# Substitutions in a minibinder designed against immunity protein 51

Target, immunity protein 51 of a Pseudomonadota polymorphic toxin system (possibly a single domain): MKIIMHRGGHVVDIYAVYWVGGNTYFYGLHEGNGGLSAYKLGDGIDIIDSDLSGNFVYFNQGVFYKPLIEERLLDDLLEYDETAYKRFLEILKAEGRIDPDFC

Starting binder, 69 residues: MEEWLREKEKQIFAAKTMEELFDLEEQVEAMYAYWLENAPEFDPAIDDGFQYDLSEIHIKMLRIFERQN

Backbone model:
């Protein structure tokens, strides 16, 4: 799943979708070296690829990239843990989701 | 504006409930819309500050969300 930010034209690869208070939110990896961030669906964002098939699971009221849950990476990533971030990137590279030379 | 954003960052850090985060989100979104409409020019540093504050709110929402039953 991918979104594009209107201001700047940045593409973000989405690894979690969650619903809070009737709003849709995304957690994703910025195509630059901006790291992981969270975004609210609204004006200024377009969904350019809505495919969540493959290595995603439903968890509570959200859809999560399976390693975030199974390897317990999500809590550490949300606390900006550098070791968890490096592990997350290793998994993405091994699955061919990002360039082997990324970061 | 940078002082306003820095003060919101402190409030976001101190927030403990989803209700507080919804209120902060609304405040930051409203100020951003006002700034975009009224600023004489687009300043990327100020825009980055708004995006940072919003991202921190949304990340903290996710932390609370994942910890719910």
């Amino acid at each position: 799943m991918k979104i594009i930010m209107h201001r700047g034209g940045h593409v973000v690869d989405i690894y979690a979708v969650y619903w809070v208070g009737g709003n849709t939110y995304f957690y994703g990896l910025h195509e630059g070296n901006g790291g992981l961030s969270a975004y609210k669906l609204g004006d200024g964002i377009d969904i350019i690829d809505s495919d969540l098939s493959g290595n995603f699971v439903y968890f509570n009221q959200g859809v999560f990239y399976k390693p975030l849950i199974e390897e317990r990476l999500l809590d550490d990533l949300l606390e900006y843990d550098e070791t968890a971030y490096k592990r997350f990137l290793e998994i993405l590279k091994a699955e061919g989701r990002i360039d082997p030379d990324f970061c | 504006m940078e002082e306003w954003l820095r003060e919101k960052e402190k409030q976001i850090f101190a927030a403990k409930t989803m209700e507080e985060l919804f209120d902060l989100e609304e405040q930051v979104e409203a100020m951003y819309a006002y700034w975009l409409e009224n600023a004489p020019e687009f300043d990327p540093a100020i825009d980055d500050g708004f995006q940072y504050d919003l991202s921190e709110i949304h990340i903290k929402m996710l932390r609370i969300f994942e910890r719910q039953n």

The target site combines strand residues, including Y18, V20, Y25, Y27, A38, K40 and F64, with helical L74, D75, L78 and E79. Loops contribute R7, N60 and Y80. The binder meets this surface mainly through helix 3, supported by helix 2. All structures and binding effects are predicted in silico, and none is measured. Each step is built on and compared with the reference, the best design so far, which is initially the starting binder.

## Step 1: Y34D, H58F and F65E

Binder Y34 has no stable target contact. H58 lies against target Y25 and A38 to K40, hydrogen bonding to Y18 and A38, while F65 covers target Y18, V20, N60 to G62 and F64. These substitutions greatly loosen the predicted grip and are discarded. No reliable complex emerges. Losing histidine's polar ring and placing a charge on a partly nonpolar patch may both contribute.

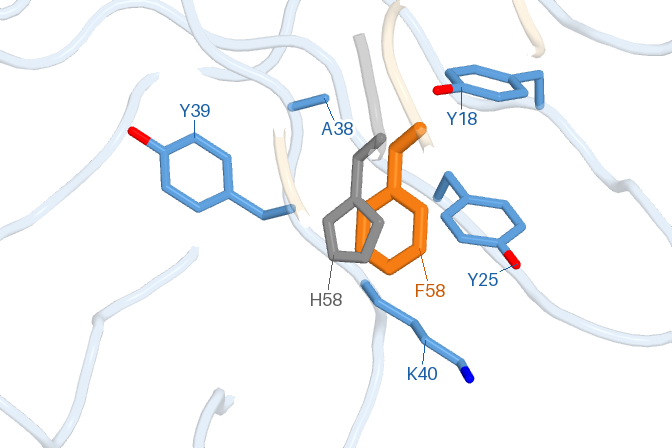
H58F near target Y18, Y25 and K40, with the old side chain gray, the new one orange and target residues blue. These views use one predicted model apiece and draw its polar contacts as dashes; the text follows the consensus of the predictions, so the two can differ.

## Step 2: I59N and F65L

Binder I59 rests on target L78 and Y80, and F65 on the patch around target V20. With I59N and F65L, the predicted hold loosens, and the reference stays. N59 hydrogen bonds to target Y80 and the A38 backbone, but binder H58 loses its own bond to A38. L65 keeps target Y18, N60 and Q61 and gives up V20 and F64. The new hydrogen bonds may not repay these losses.

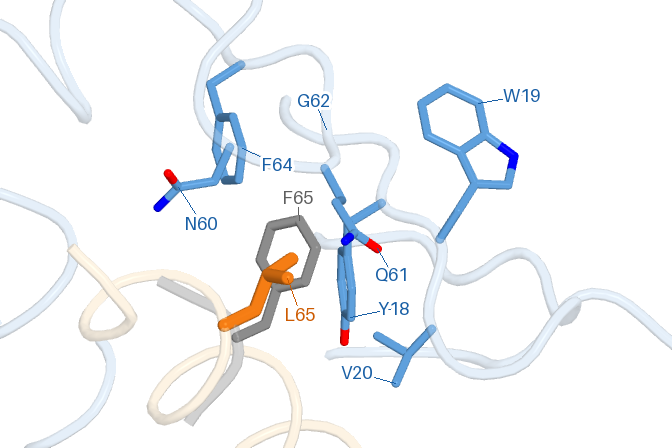
F65L near target Y18, V20, N60 and Q61.

## Step 3: F22Y and E25K

In binder helix 2, F22 touches target V20 and G21, while E25 hydrogen bonds to target Y25 and forms a salt bridge with K40. The variant is predicted to be a far looser binder than the reference and is dropped. Its placement is uncertain. Repulsion between the new lysine and target K40 is plausible, although F22Y may contribute.

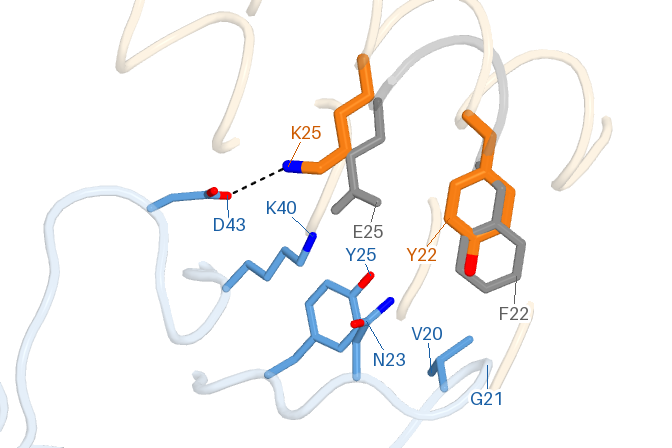
E25K and F22Y near target V20, G21, Y25 and K40.

## Step 4: I59L, L62I and F65T

Binder L62 sits among target Y18, Y27, F64 and L78, between the patches held by I59 and F65. The computed verdict on these substitutions is unfavorable, so none is kept. L59 contacts target Y27, S37, A38 and L78, but I62 no longer reaches F64, and T65 only grazes V20 and N60. Isoleucine and threonine branch close to the backbone, which may suit both the helix and this surface less well.

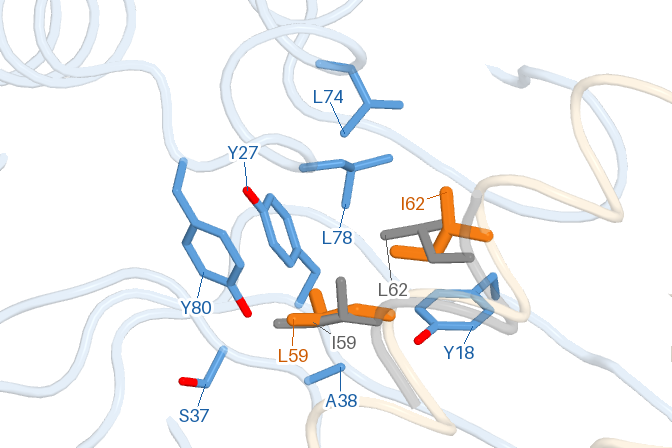
I59L and L62I near target Y18, Y27, A38 and L78.

## Step 5: E56Q, H58F and F65Q

Binder E56 hydrogen bonds to target Y80, H58 lies along target Y25 and A38 to K40, and F65 covers the V20 patch. In silico, affinity declines steeply, and the reference is retained. The model finds no dependable binding mode. H58F is shared with step 1, which casts suspicion on phenylalanine here without isolating its effect.

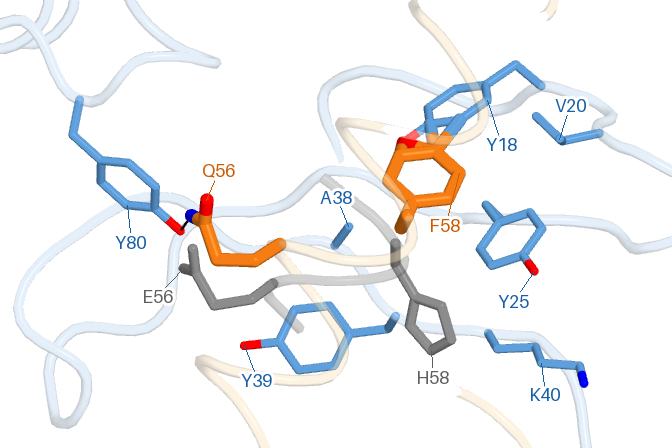
H58F and E56Q near target Y25, K40 and Y80.

## Step 6: I59M, M61H and R63P

Binder I59 touches target L78 and Y80, M61 touches target Y25, and R63 lies on target L78 while pairing with E79. The altered binder has a much weaker predicted grip and is set aside. M59 and H61 both find additional contacts, but P63 loses the salt bridge and lies against target N60. Proline lacks a backbone NH and probably distorts helix 3.

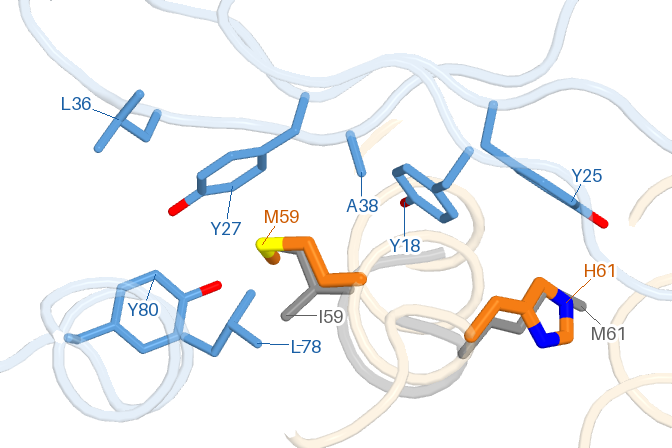
I59M and M61H near target Y25, Y27, L78 and Y80.

## Step 7: E29M, E56D and L62I

Binder E29 pairs with target K40, E56 bonds to target Y80, and L62 occupies the hydrophobic patch that includes target F64. With these substitutions, the modelled hold loosens sharply, and none carries forward. D56 preserves the Y80 bond, but M29 hardly meets K40 and I62 again misses F64. These losses may outweigh a new salt bridge from binder D48 to target R7.

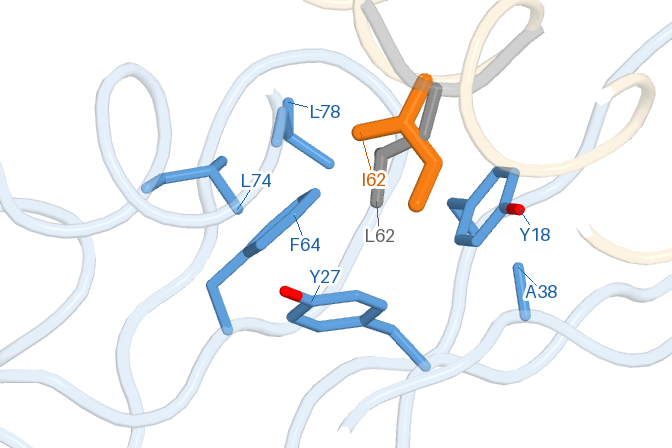
L62I near target Y18, Y27, F64 and L78.

## Step 8: F22Y, L36F and R63F

Binder F22 contacts target V20 and G21, L36 brushes target R7, and R63 pairs with target E79. This variant is predicted to bind more loosely than the reference, which stands. Y22 hydrogen bonds to the target G21 backbone, and F36 packs against R7. F63 touches target L78 and E79 but cannot form a salt bridge, a possible cost alongside contacts lost by binder F65 and E66.

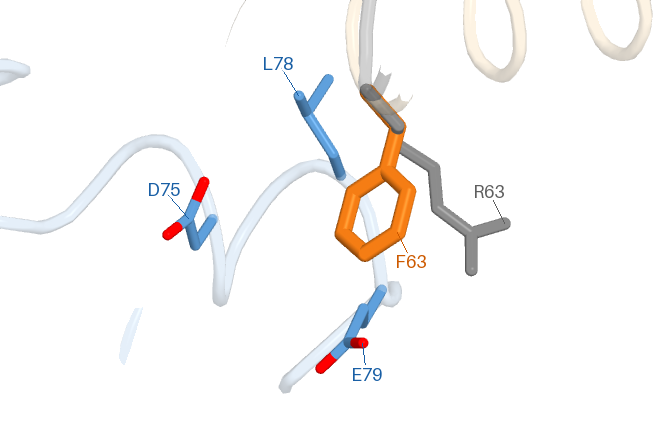
R63F near target D75, L78 and E79.

## Step 9: I59V and E66G

Binder I59 lies on target L78 and Y80, while E66 touches target L74 close to the like charge of D75. The predicted binding verdict is unfavorable, and the pair is discarded. V59 contacts target S37 and A38 instead, and G66 only skims target F59 and N60. Reduced packing and glycine's poor helix propensity may outweigh any relief of repulsion.

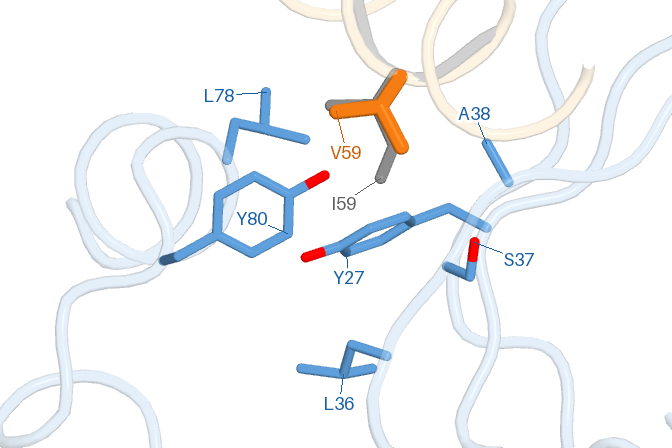
I59V near target S37, A38, L78 and Y80.

## Step 10: E25K and F65M

Binder E25 engages target Y25 and K40, and F65 spans the surface from target V20 to F64. Computed affinity falls far below that of the reference, which is kept. No trustworthy complex is obtained. The resemblance to step 3 points toward the charge reversal beside target K40, though F65M is not excluded.

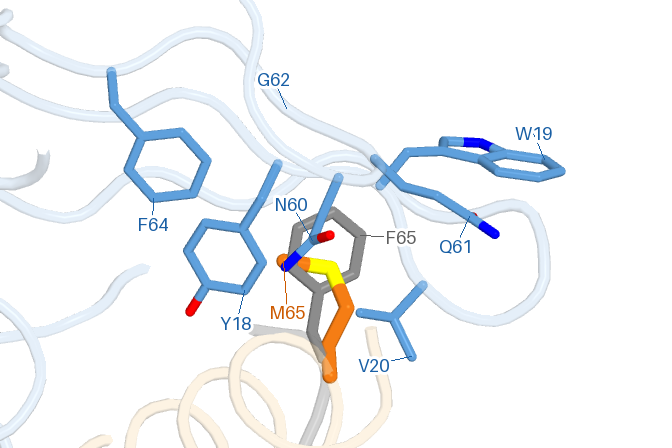
F65M near target Y18, V20, N60 and F64.

## Step 11: L62Q

Binder L62 packs among target Y18, Y27, F64 and L78. Replacing it with glutamine greatly weakens the predicted grip, and leucine stays. The variant cannot be placed reliably, and here a single substitution is responsible. Burying an amide among these aromatic and aliphatic side chains probably costs hydration without supplying adequate hydrogen bonds.

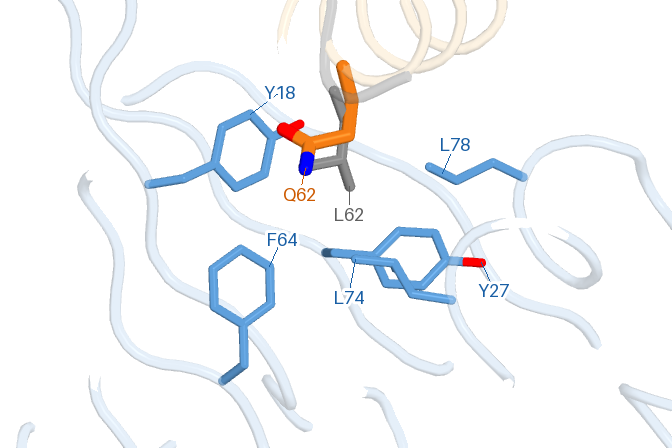
L62Q near target Y18, Y27, F64 and L78.

## Step 12: E66Q

Binder E66 rests on target L74, with its carboxylate near target D75. With E66Q, the predicted hold tightens, and this variant becomes the reference. Q66 keeps the L74 contact and both touches and hydrogen bonds to target N60. An amide of similar size likely helps by removing repulsion while adding a hydrogen bond donor. Nearby packing also shifts: binder I59 takes over target Y27 from L62, and F65 leaves target Y18 and F64.

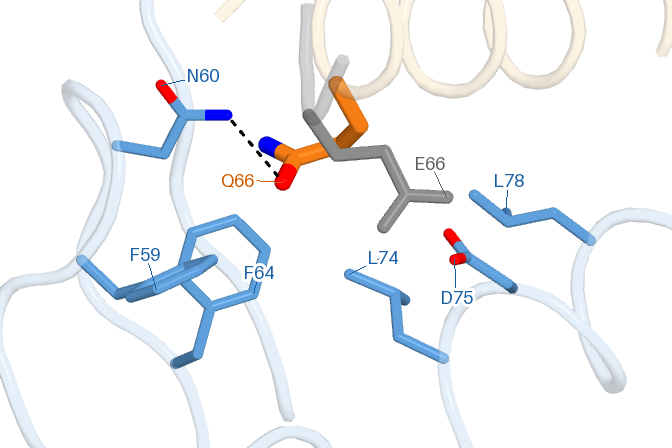
E66Q near target N60, L74 and D75.

## Step 13: R63K

In the new reference, binder R63 contacts target L78 and E79, bonding to the backbone of the former and pairing with the charge of the latter. The lysine variant is expected to be on par with the reference and is not adopted. K63 loses the backbone bond but preserves the salt bridge and L78 packing, suggesting that either long, positive side chain serves.

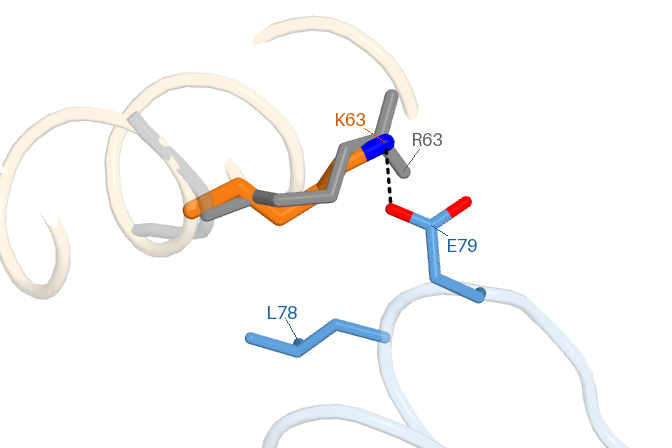
R63K near target L78 and E79.

## Step 14: I59L and L62N

Binder I59 now spans target Y27, S37, A38, L78 and Y80, while L62 contacts target Y18, F64 and L78. The computed verdict is strongly unfavorable, leaving the reference unchanged. No credible binding mode remains. I59L is not tested alone, but the result echoes L62Q and suggests that this patch tolerates amides poorly.

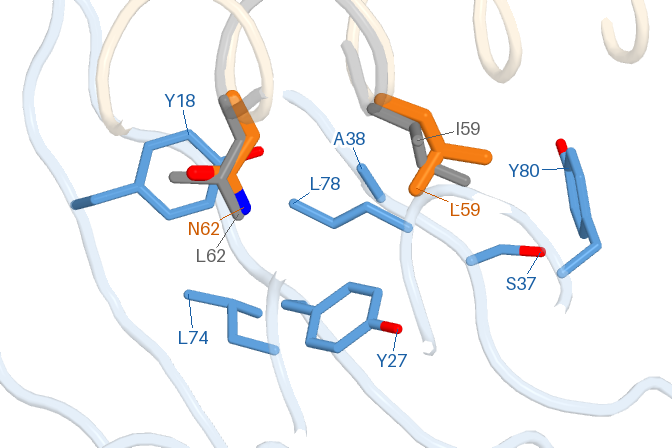
I59L and L62N near target Y18, Y27, L78 and Y80.

## Step 15: L36E and E56D

Binder L36 has only glancing contact with target R7, and E56 hydrogen bonds to target Y80. In silico, affinity is about level with the reference, so neither substitution is retained. E36 forms a salt bridge with R7, and D56 keeps the Y80 bond. The added ion pair may be too exposed to water to yield much.

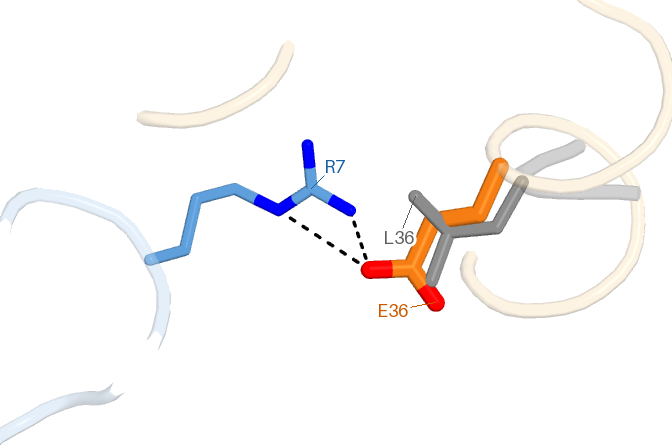
L36E near target R7.

## Step 16: E41D, H58R and R63K

Binder E41 lies in a loop without lasting target contact. H58 touches target Y25, A38 and K40 and bonds through its backbone to Y18, while R63 engages target L78 and E79. Together, the substitutions tighten the predicted grip, and all enter the reference. D41 stays clear of the target, and K63 preserves the E79 salt bridge. R58 keeps the histidine's contacts and adds target Y39, despite the nearby positive K40. Its long, polar side chain is a plausible source of the gain, but is not tested alone.

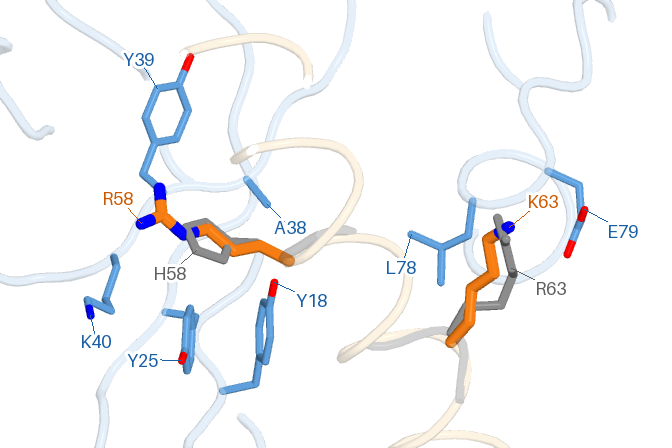
H58R and R63K near target Y25, Y39, K40 and E79.

## Step 17: E25P and F65L

Binder E25 bonds to target Y25 and pairs with K40, while F65 now touches target V20, N60 and Q61. With this pair, the modelled hold loosens drastically, and the reference stands. The complex is not reliably predicted. Proline removes the carboxylate and may disrupt helix 2, making it the likelier cause, since the F65L variant of step 2 still has a defined interface.

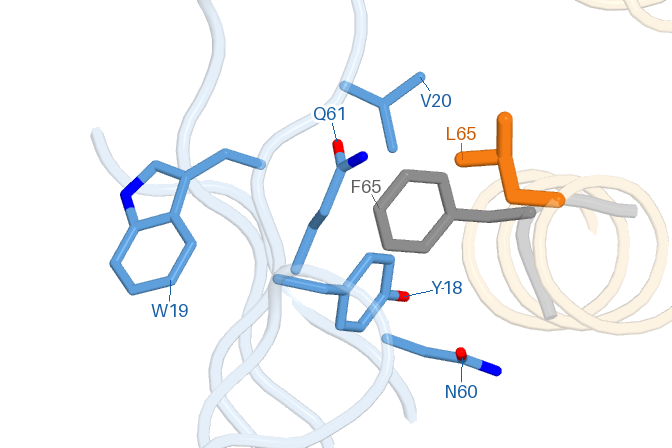
F65L near target V20, N60 and Q61, with the variant laid onto the earlier design's pose.

## Step 18: K63R and F65Q

Binder K63 contacts target L78 and pairs with E79, and F65 rests on target V20, N60 and Q61. The variant is predicted to bind more tightly and becomes the reference. R63 regains the bond to the target L78 backbone, and Q65 trades ring packing for a hydrogen bond to the target W19 backbone. Binder R58 also forms a salt bridge with target D43, and Q66 bonds to the target N60 backbone. The near equivalence of arginine and lysine in step 13 points toward F65Q, without proving it. Its presence in step 5 suggests that its value depends on the surrounding residues.

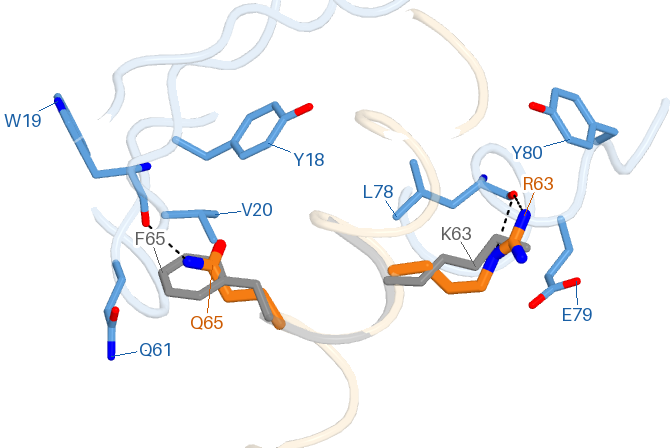
F65Q and K63R near target W19, V20, L78 and E79.

## Final design

The best design comes from step 18 and carries E41D, H58R, F65Q and E66Q, with position 63 back to arginine. It is predicted to bind far better than the starting binder, with a confidently modelled interface.

Final binder: MEEWLREKEKQIFAAKTMEELFDLEEQVEAMYAYWLENAPDFDPAIDDGFQYDLSEIRIKMLRIQQRQN

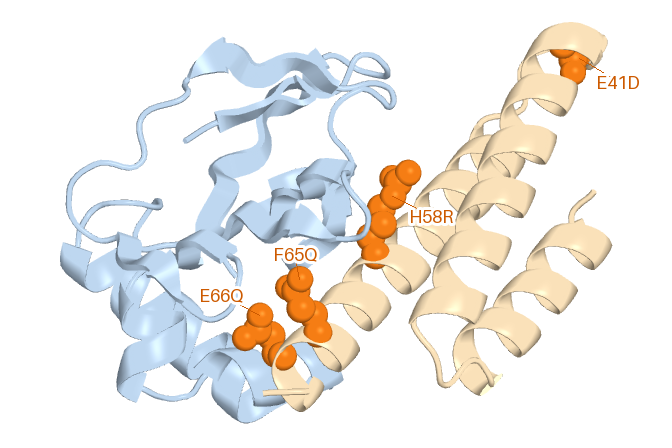
The final complex, with the target pale blue, the binder pale orange and side chains that differ from the start as orange spheres.

## What the target asks of a binder

The predictions favor a hydrophobic center on binder helix 3. Leucine at 62 fits among target Y18, Y27, F64 and L78 and has the clearest support. Isoleucine at 59 covers target L78 and Y80, although its replacements are only tested in combination.

Around this center, the predictions favor matched polar groups. The best design has arginine at 58 reaching target D43, and glutamine at 65 bonding to the target W19 backbone. Position 66 prefers neutral glutamine to glutamate near target N60 and D75. Position 63 takes arginine or lysine opposite target E79. Binder E25 and E29 complement target K40, and either acid at 56 bonds to target Y80.

The predictions argue against amides at 62 and, less directly, against isoleucine there, lysine at 25, phenylalanine at 58, and proline or glycine within the contacting helices. An extra peripheral salt bridge, such as one to target R7, does not guarantee tighter predicted binding.